Designing a minibinder against an alphaproteobacterial ATP-binding cassette domain-containing protein

The target is an ATP-binding cassette domain-containing protein from Alphaproteobacteria, with this sequence: MTLIQLRRLGIVSPRVLFQNLDLTIHETDRIGLIAGNGMGKTTLLRCLARQVEPGAGDIVARRGLRVGYVEQDVPVNLLDLPMTEAIRRALAPAEREANAWKIGLVLDMLDTPVEMRDRPLAALSGGWQRLALLARVWVTDPDVLLLDEPTNHLDLQRLAVLED

The starting minibinder is: MSISYIDIIGLTESNEDNKEFIEEILDIIDDLSELDDDDEDVIEKKRKIAEKFGLPLNKIIVLDPEGNQIGEFDL

All structures and all gains or losses in binding described here are computed predictions, and none has been checked by experiment.

1. What does N18->H + K59->E + L63->N do to the starting binder? Its helical N18 hydrogen-bonds to target E149, while on its second strand K59 forms a salt bridge with target D29 and L63 rests against target L33 and A35. Predicted binding is sharply reduced, and the starting design remains the incumbent. No reliable complex emerges, so the reasons are conjecture: E59 would face another acid, and N63 would bring a polar group to a greasy patch.

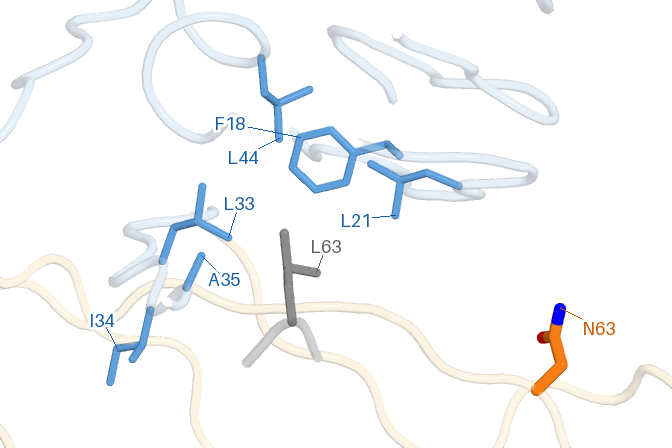
L63->N, laid onto the earlier pose near target L21, L33 and A35, with the old side chain gray, the new one orange and target residues blue. In every panel, a dashed line is a polar contact in that particular model; the text goes by what most predictions agree on, which may be fewer bonds.

2. How does P56->N + L63->G fare? The binder's loop residue P56 leans on target R30, and L63, besides its side-chain contacts, pairs its backbone with target I34. The design underperforms in silico and is dropped. N56 only grazes R30, and G63 keeps the backbone pairing but has no side chain to cover L33 and A35. Either loss of packing could be responsible.

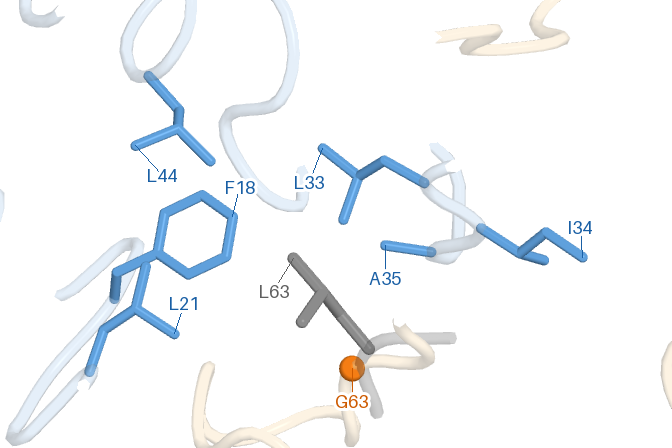
L63->G beside target L21, L33, I34 and A35.

3. What comes of D7->E alone? In the binder's first strand, D7 pairs with the backbone of target I31, its charge close to that of target E163. Predicted binding is improved, and this design becomes the incumbent. E7 retains the pairing, and the binder's Y5 and L63 pick up target L145 and L21, respectively. The longer side chain may give the carboxylate more freedom to settle between the acidic E163 and the basic R30 of the target.

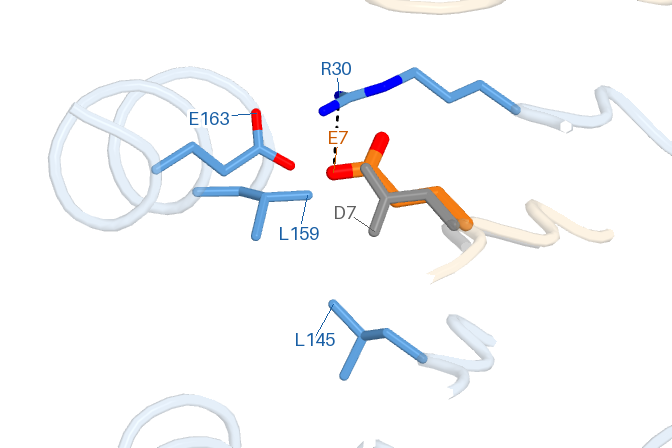
D7->E with target R30, L145, L159 and E163.

4. Where does Y5->L + S14->P + L63->I lead? On the binder's first strand Y5 touches target L145, loop residue S14 has no lasting partner, and L63 lies against target L21 and L33. The combination is predicted to impair binding and is set aside. L5 moves to target W138, P14 stays unengaged, and I63 keeps the leucine's contacts while adding target A35 and G36. The binder's L11 and I22 lose target I34, which may matter, but the contacts give no clear explanation.

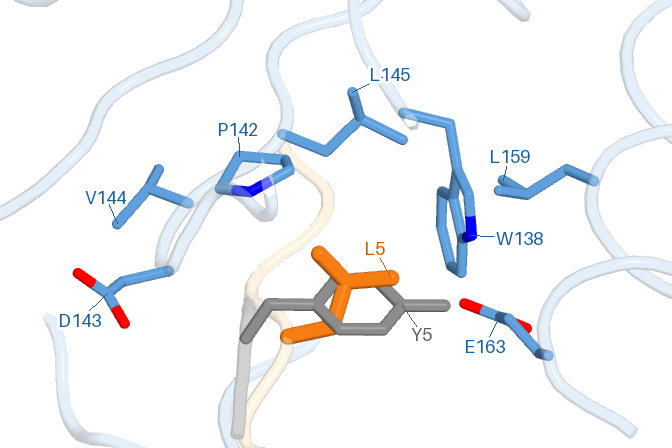
Y5->L among target W138, L145, L159 and E163.

5. What happens with F53->E + N58->R? Both sit in the binder loop before the second strand, where F53 makes no consistent contact and N58 nestles against target D29 and R30, hydrogen-bonding to the backbone of target T28 and R30. The design underperforms badly in silico and is discarded. The model cannot place it with any certainty. Arginine plausibly fits poorly where a short amide bonds to backbone, especially beside R30, though the new charge at 53 could also be to blame.

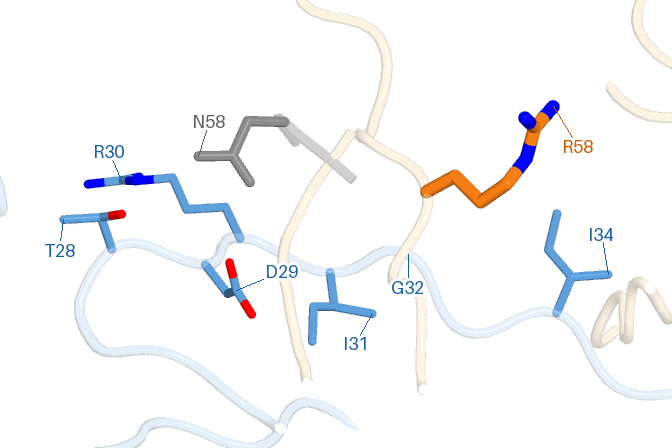
N58->R, laid onto the earlier pose beside target T28, D29 and R30.

6. What is the effect of M1->S + K59->R? The binder's terminal M1 touches target D141, and K59 bridges to target D29 while lying along target I31. The pair is predicted to improve binding, and both changes are carried forward. S1 just brushes target E163, whereas R59 keeps the lysine's contacts and adds a hydrogen bond to the backbone of target T24. A guanidinium group can serve several acceptors at once, which makes R59 the likelier contributor, although it is not tested alone.

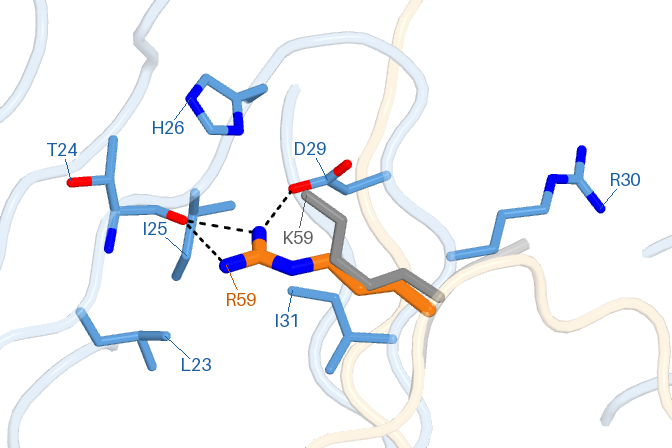
K59->R with target T24, D29 and I31.

7. How does the model respond to S2->N + I6->L + G10->W? The binder's S2 has no regular partner. In its first strand, I6 touches target L3, I25, H26 and D29, and G10 pairs with the backbone of target L147 and E149. Predicted binding is essentially unchanged, so the incumbent stays. N2 reaches target T28, L6 lies against target I31, L33 and L146, and W10 meets target A35, G36 and K41 and hydrogen-bonds to target D148. The strand appears to slide along the target, exchanging contacts for no net gain.

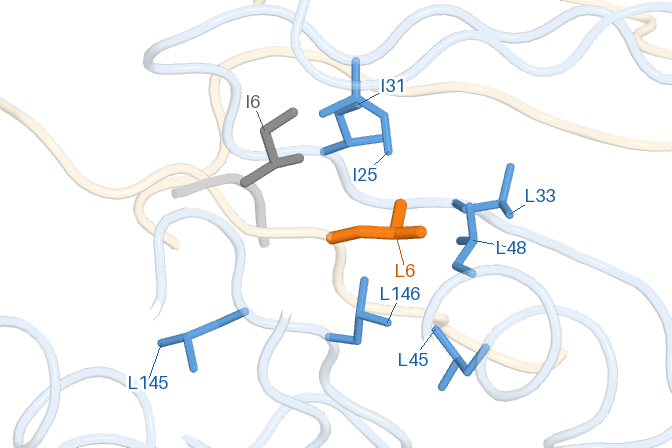
I6->L, with the old binder laid onto the new pose, near target I31, L33 and L146.

8. What should we expect from E7->Q + G10->P + R59->K? The binder's E7 forms a salt bridge with target R30, G10 bonds to the backbone of target L147 and E149, and R59 holds target T24 and D29. Predicted binding is greatly reduced, and none of the changes is kept. The pose shifts: Q7 loses the salt bridge and moves to target P150, P10 merely touches E149, and K59 gives up T24. Proline has no amide hydrogen to donate, so broken strand pairing is a likely part of the cost.

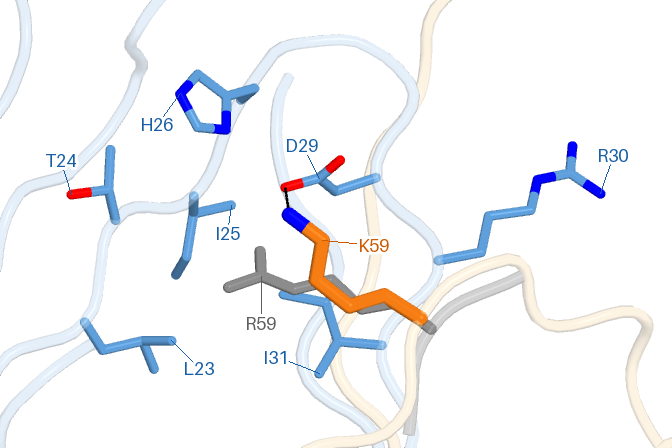
R59->K beside target T24, D29 and I31.

9. How does Y5->F + L57->V + R59->E compare? The binder's Y5 touches target D143, L145 and L159 and hydrogen-bonds to target E163, loop residue L57 covers target G32, and R59 bridges to target D29. This design underperforms the incumbent in silico and goes no further. F5, lacking the hydroxyl, retains only L145, V57 makes only glancing contact, and E59 sets its negative charge near D29. Repulsion there would fit the first design too, but glutamate has company both times.

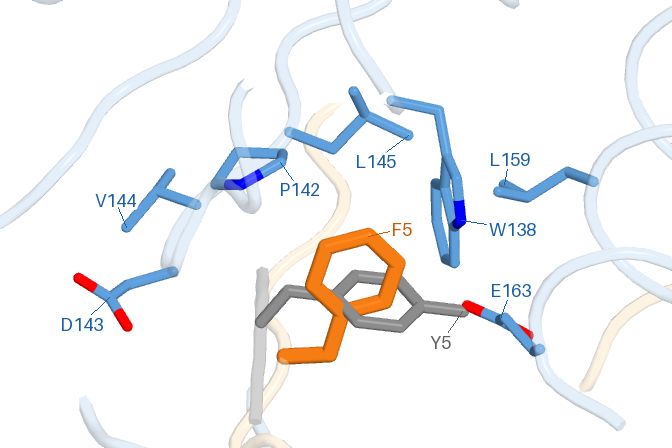
Y5->F among target D143, L145, L159 and E163.

10. What does G54->P do by itself? The glycine sits in the binder loop before the second strand and has no persistent contact with the target. Predicted binding is about the same, and the change is not adopted. P54 settles against target L156, while the binder's I3 gains target W138 and its I9 gains target I34 and A35. Proline might be expected to stiffen the loop, but the added contacts bring no evident benefit.

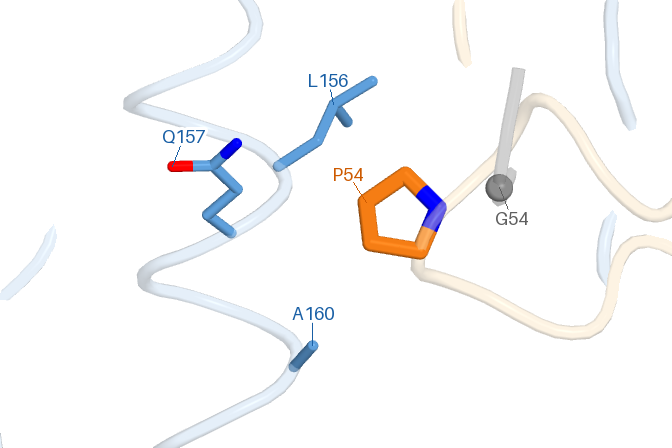
G54->P, with the old binder laid onto the new pose, near target L156, Q157 and A160.

11. What follows from I6->P + F53->Q + L55->Y? The binder's I6 pairs with the backbone of target D143 and L145, and in the loop L55 touches target H153, which F53 only skims. These changes are predicted to impair binding severely and are dropped. The pose moves, Q53 meets target L156, and Y55 spreads across target R30, L156, L159 and A160, hydrogen-bonding to target E163. P6 loses the pairing with D143, suggesting that new loop contacts cannot make up for a disturbed strand.

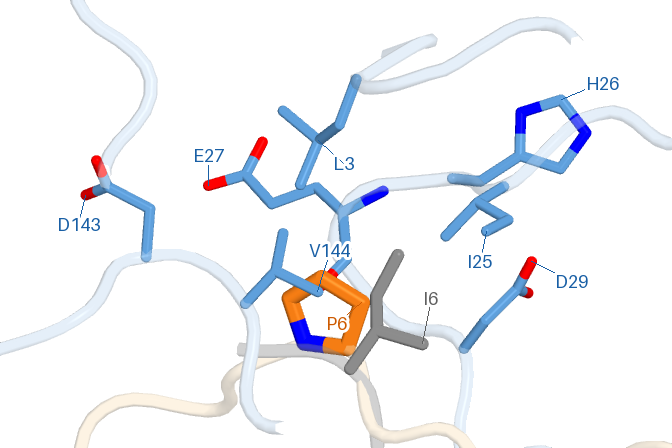
I6->P with target L3, I25, D143 and V144.

12. What about I8->A + G54->P? In the binder's first strand, I8 fits against target L33, L45 and L146 and pairs with target L145 and L147, while G54 has no partner. The design outperforms the incumbent in silico and replaces it. A8 touches target L33, K41 and L45 and pairs further along, with target L147 and E149, and P54 meets target P150 and L156. Since proline alone made little difference, the alanine is implicated, perhaps in concert with it. The strand seems to slip by two residues, with I6 taking over the old place of I8 and the small alanine fitting beside K41.

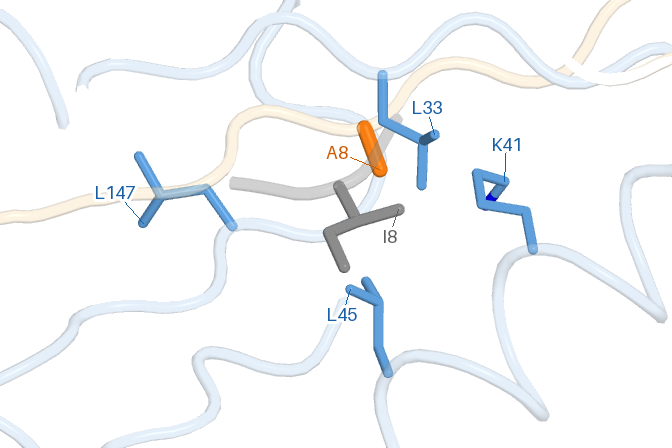
I8->A, with the old binder laid onto the new pose, near target L33, K41, L45 and L147.

13. What results from S2->N + I22->W + L55->E? The binder's S2 lightly touches target R30, its helical I22 has no stable contact, and L55 sits loosely by target L147, L156, L159 and A160. Predicted binding is improved, and all three changes enter the incumbent. N2 rests on target T28, W22 reaches target I34 and G36, and E55 hydrogen-bonds to the backbone of target L154, D155 and L156. A carboxylate suits the exposed amides at the start of a helix, so E55 may be capping the one at L156, though its share of the gain is not isolated.

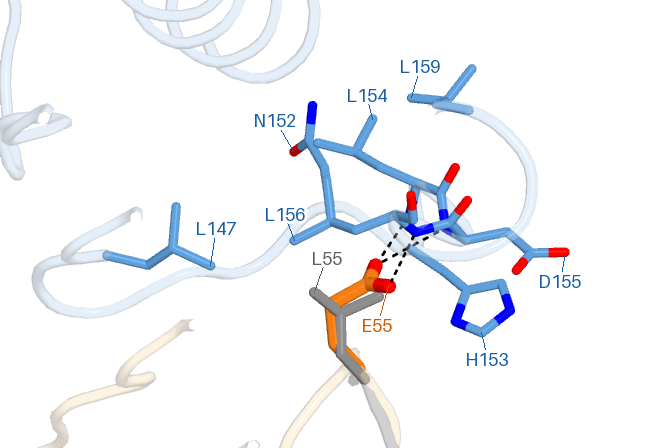
L55->E with target L154, D155 and L156.

14. How does N2->Y + L57->G turn out? Near the binder's amino terminus N2 touches target T28, and in the loop L57 lies across target I31 and G32. Predicted binding is heavily reduced, so the incumbent stands. Y2 still touches T28, but G57 loses its hold on the target, and the binder's S1 and P54 lose a hydrogen bond to target D164 and contact with target P150, respectively. Glycine probably both uncovers the target's strand and loosens the loop, although the tyrosine may contribute.

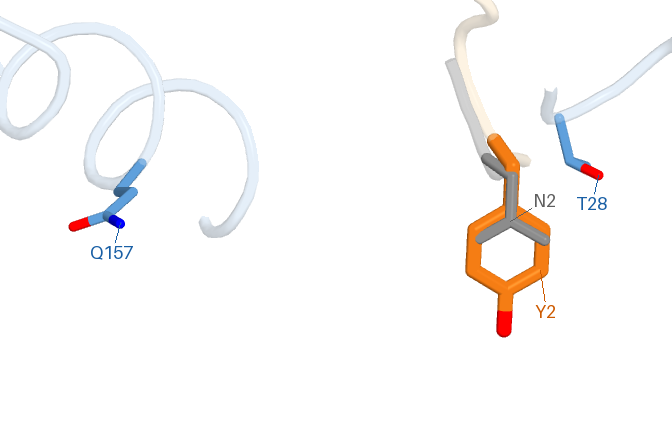
N2->Y with target T28 and Q157.

15. What is the verdict on I9->V + P54->T + L57->Q? The binder's first-strand I9 touches target I34, P54 lies along target P150, T151 and N152 with a backbone hydrogen bond to target H153, and L57 covers target I31 and G32. The design underperforms by a wide margin in silico and is not kept. V9 preserves its contacts, T54 touches only target P150 and L156, and Q57 hydrogen-bonds to the backbone of I31 and G32. The loop is the likelier source of the loss, as polar side chains replace both a rigid ring and a hydrophobic cover.

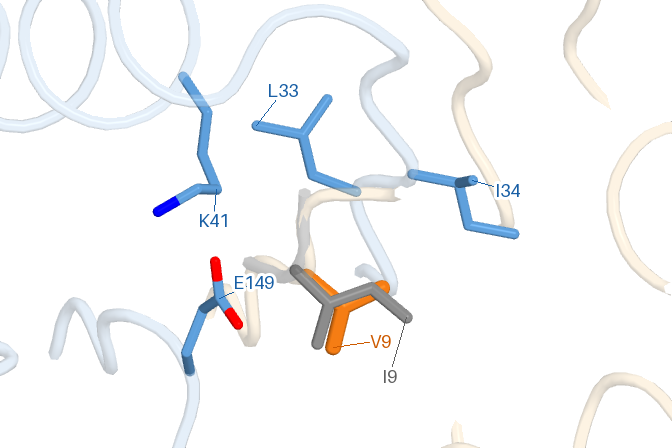
I9->V near target L33, I34, K41 and E149.

16. What does I6->L + N68->I bring? The binder's I6 now sits among target I25, I31 and L146, and N68, in the loop after the second strand, hydrogen-bonds to target Q19. Predicted binding is effectively unchanged, and the incumbent is retained. L6 touches target I31 and L33 with its backbone pairing intact, and I68 stays against Q19 without the hydrogen bond. The hydrophobic site seems to accept either isomer, and the bond to Q19 appears dispensable, unless the two effects cancel.

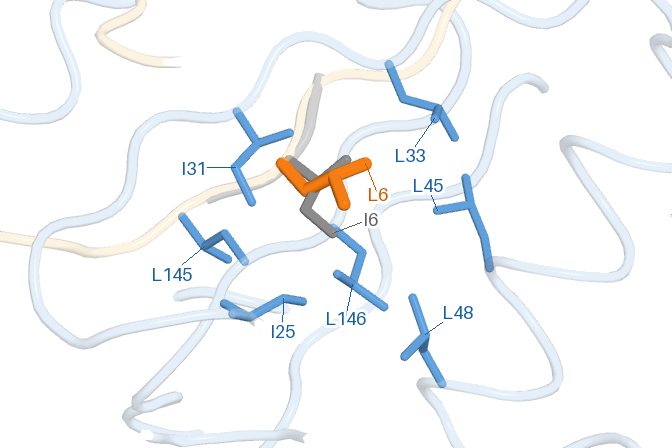
I6->L among target I25, I31, L33 and L146.

17. How does T12->D + E13->L + I61->V perform? Just past the binder's first strand, T12 grazes target G36 and E13 has no partner, while second-strand I61 fits against target L23, I31 and L33. The changes are predicted to improve binding and are carried forward. Neither D12 nor L13 engages the target, V61 keeps the isoleucine's contacts, and the binder's W22 actually loses target I34 and G36. The contacts do not account for this gain.

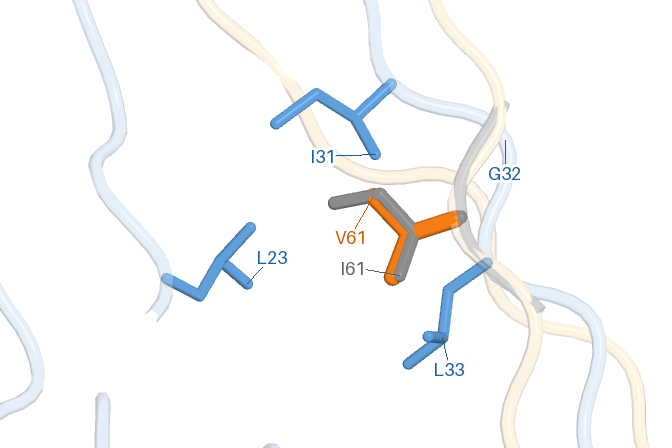
I61->V with target L23, I31, G32 and L33.

That design is the best overall, with a confidently modelled interface and predicted binding far better than at the start: SNISYIEAIGLDLSNEDNKEFWEEILDIIDDLSELDDDDEDVIEKKRKIAEKFPEPLNRIVVLDPEGNQIGEFDL

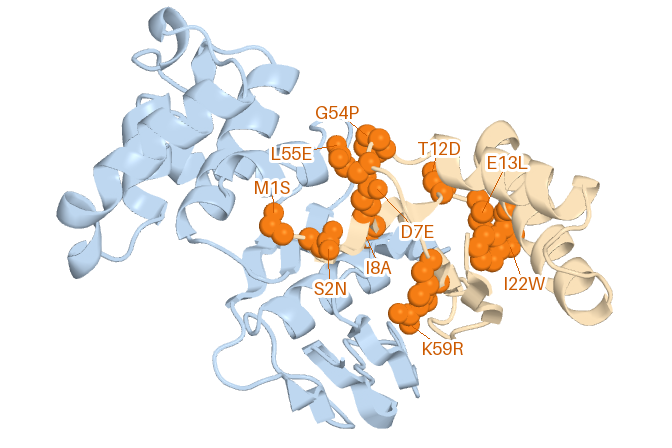
The whole final complex, with the target pale blue, the binder pale orange and side chains that differ from the start as orange spheres.

What does this target want from a binder? The predictions favor strands that complete its sheet. Binder residues 4 to 11 pair with target D29 to A35 on one side and L145 to E149 on the other, while residues 58 to 63 pair with target R30 to G36. In the first strand, the models favor tyrosine at 5, glutamate over aspartate at 7, isoleucine or leucine at 6 and a small residue at 8. In the second, they favor arginine at 59 for target D29 and T24, with valine at 61 and leucine at 63 against the hydrophobic patch around target L33. The preceding loop does best with proline at 54, glutamate at 55 for the amides of target L154 to L156, leucine at 57 and asparagine at 58.

The predictions argue against proline at 6 or 10, an acid at 59, arginine at 58, and small or polar replacements for the leucines at 57 and 63. Most of these preferences come from changes made together, so they are firmer as a pattern than position by position.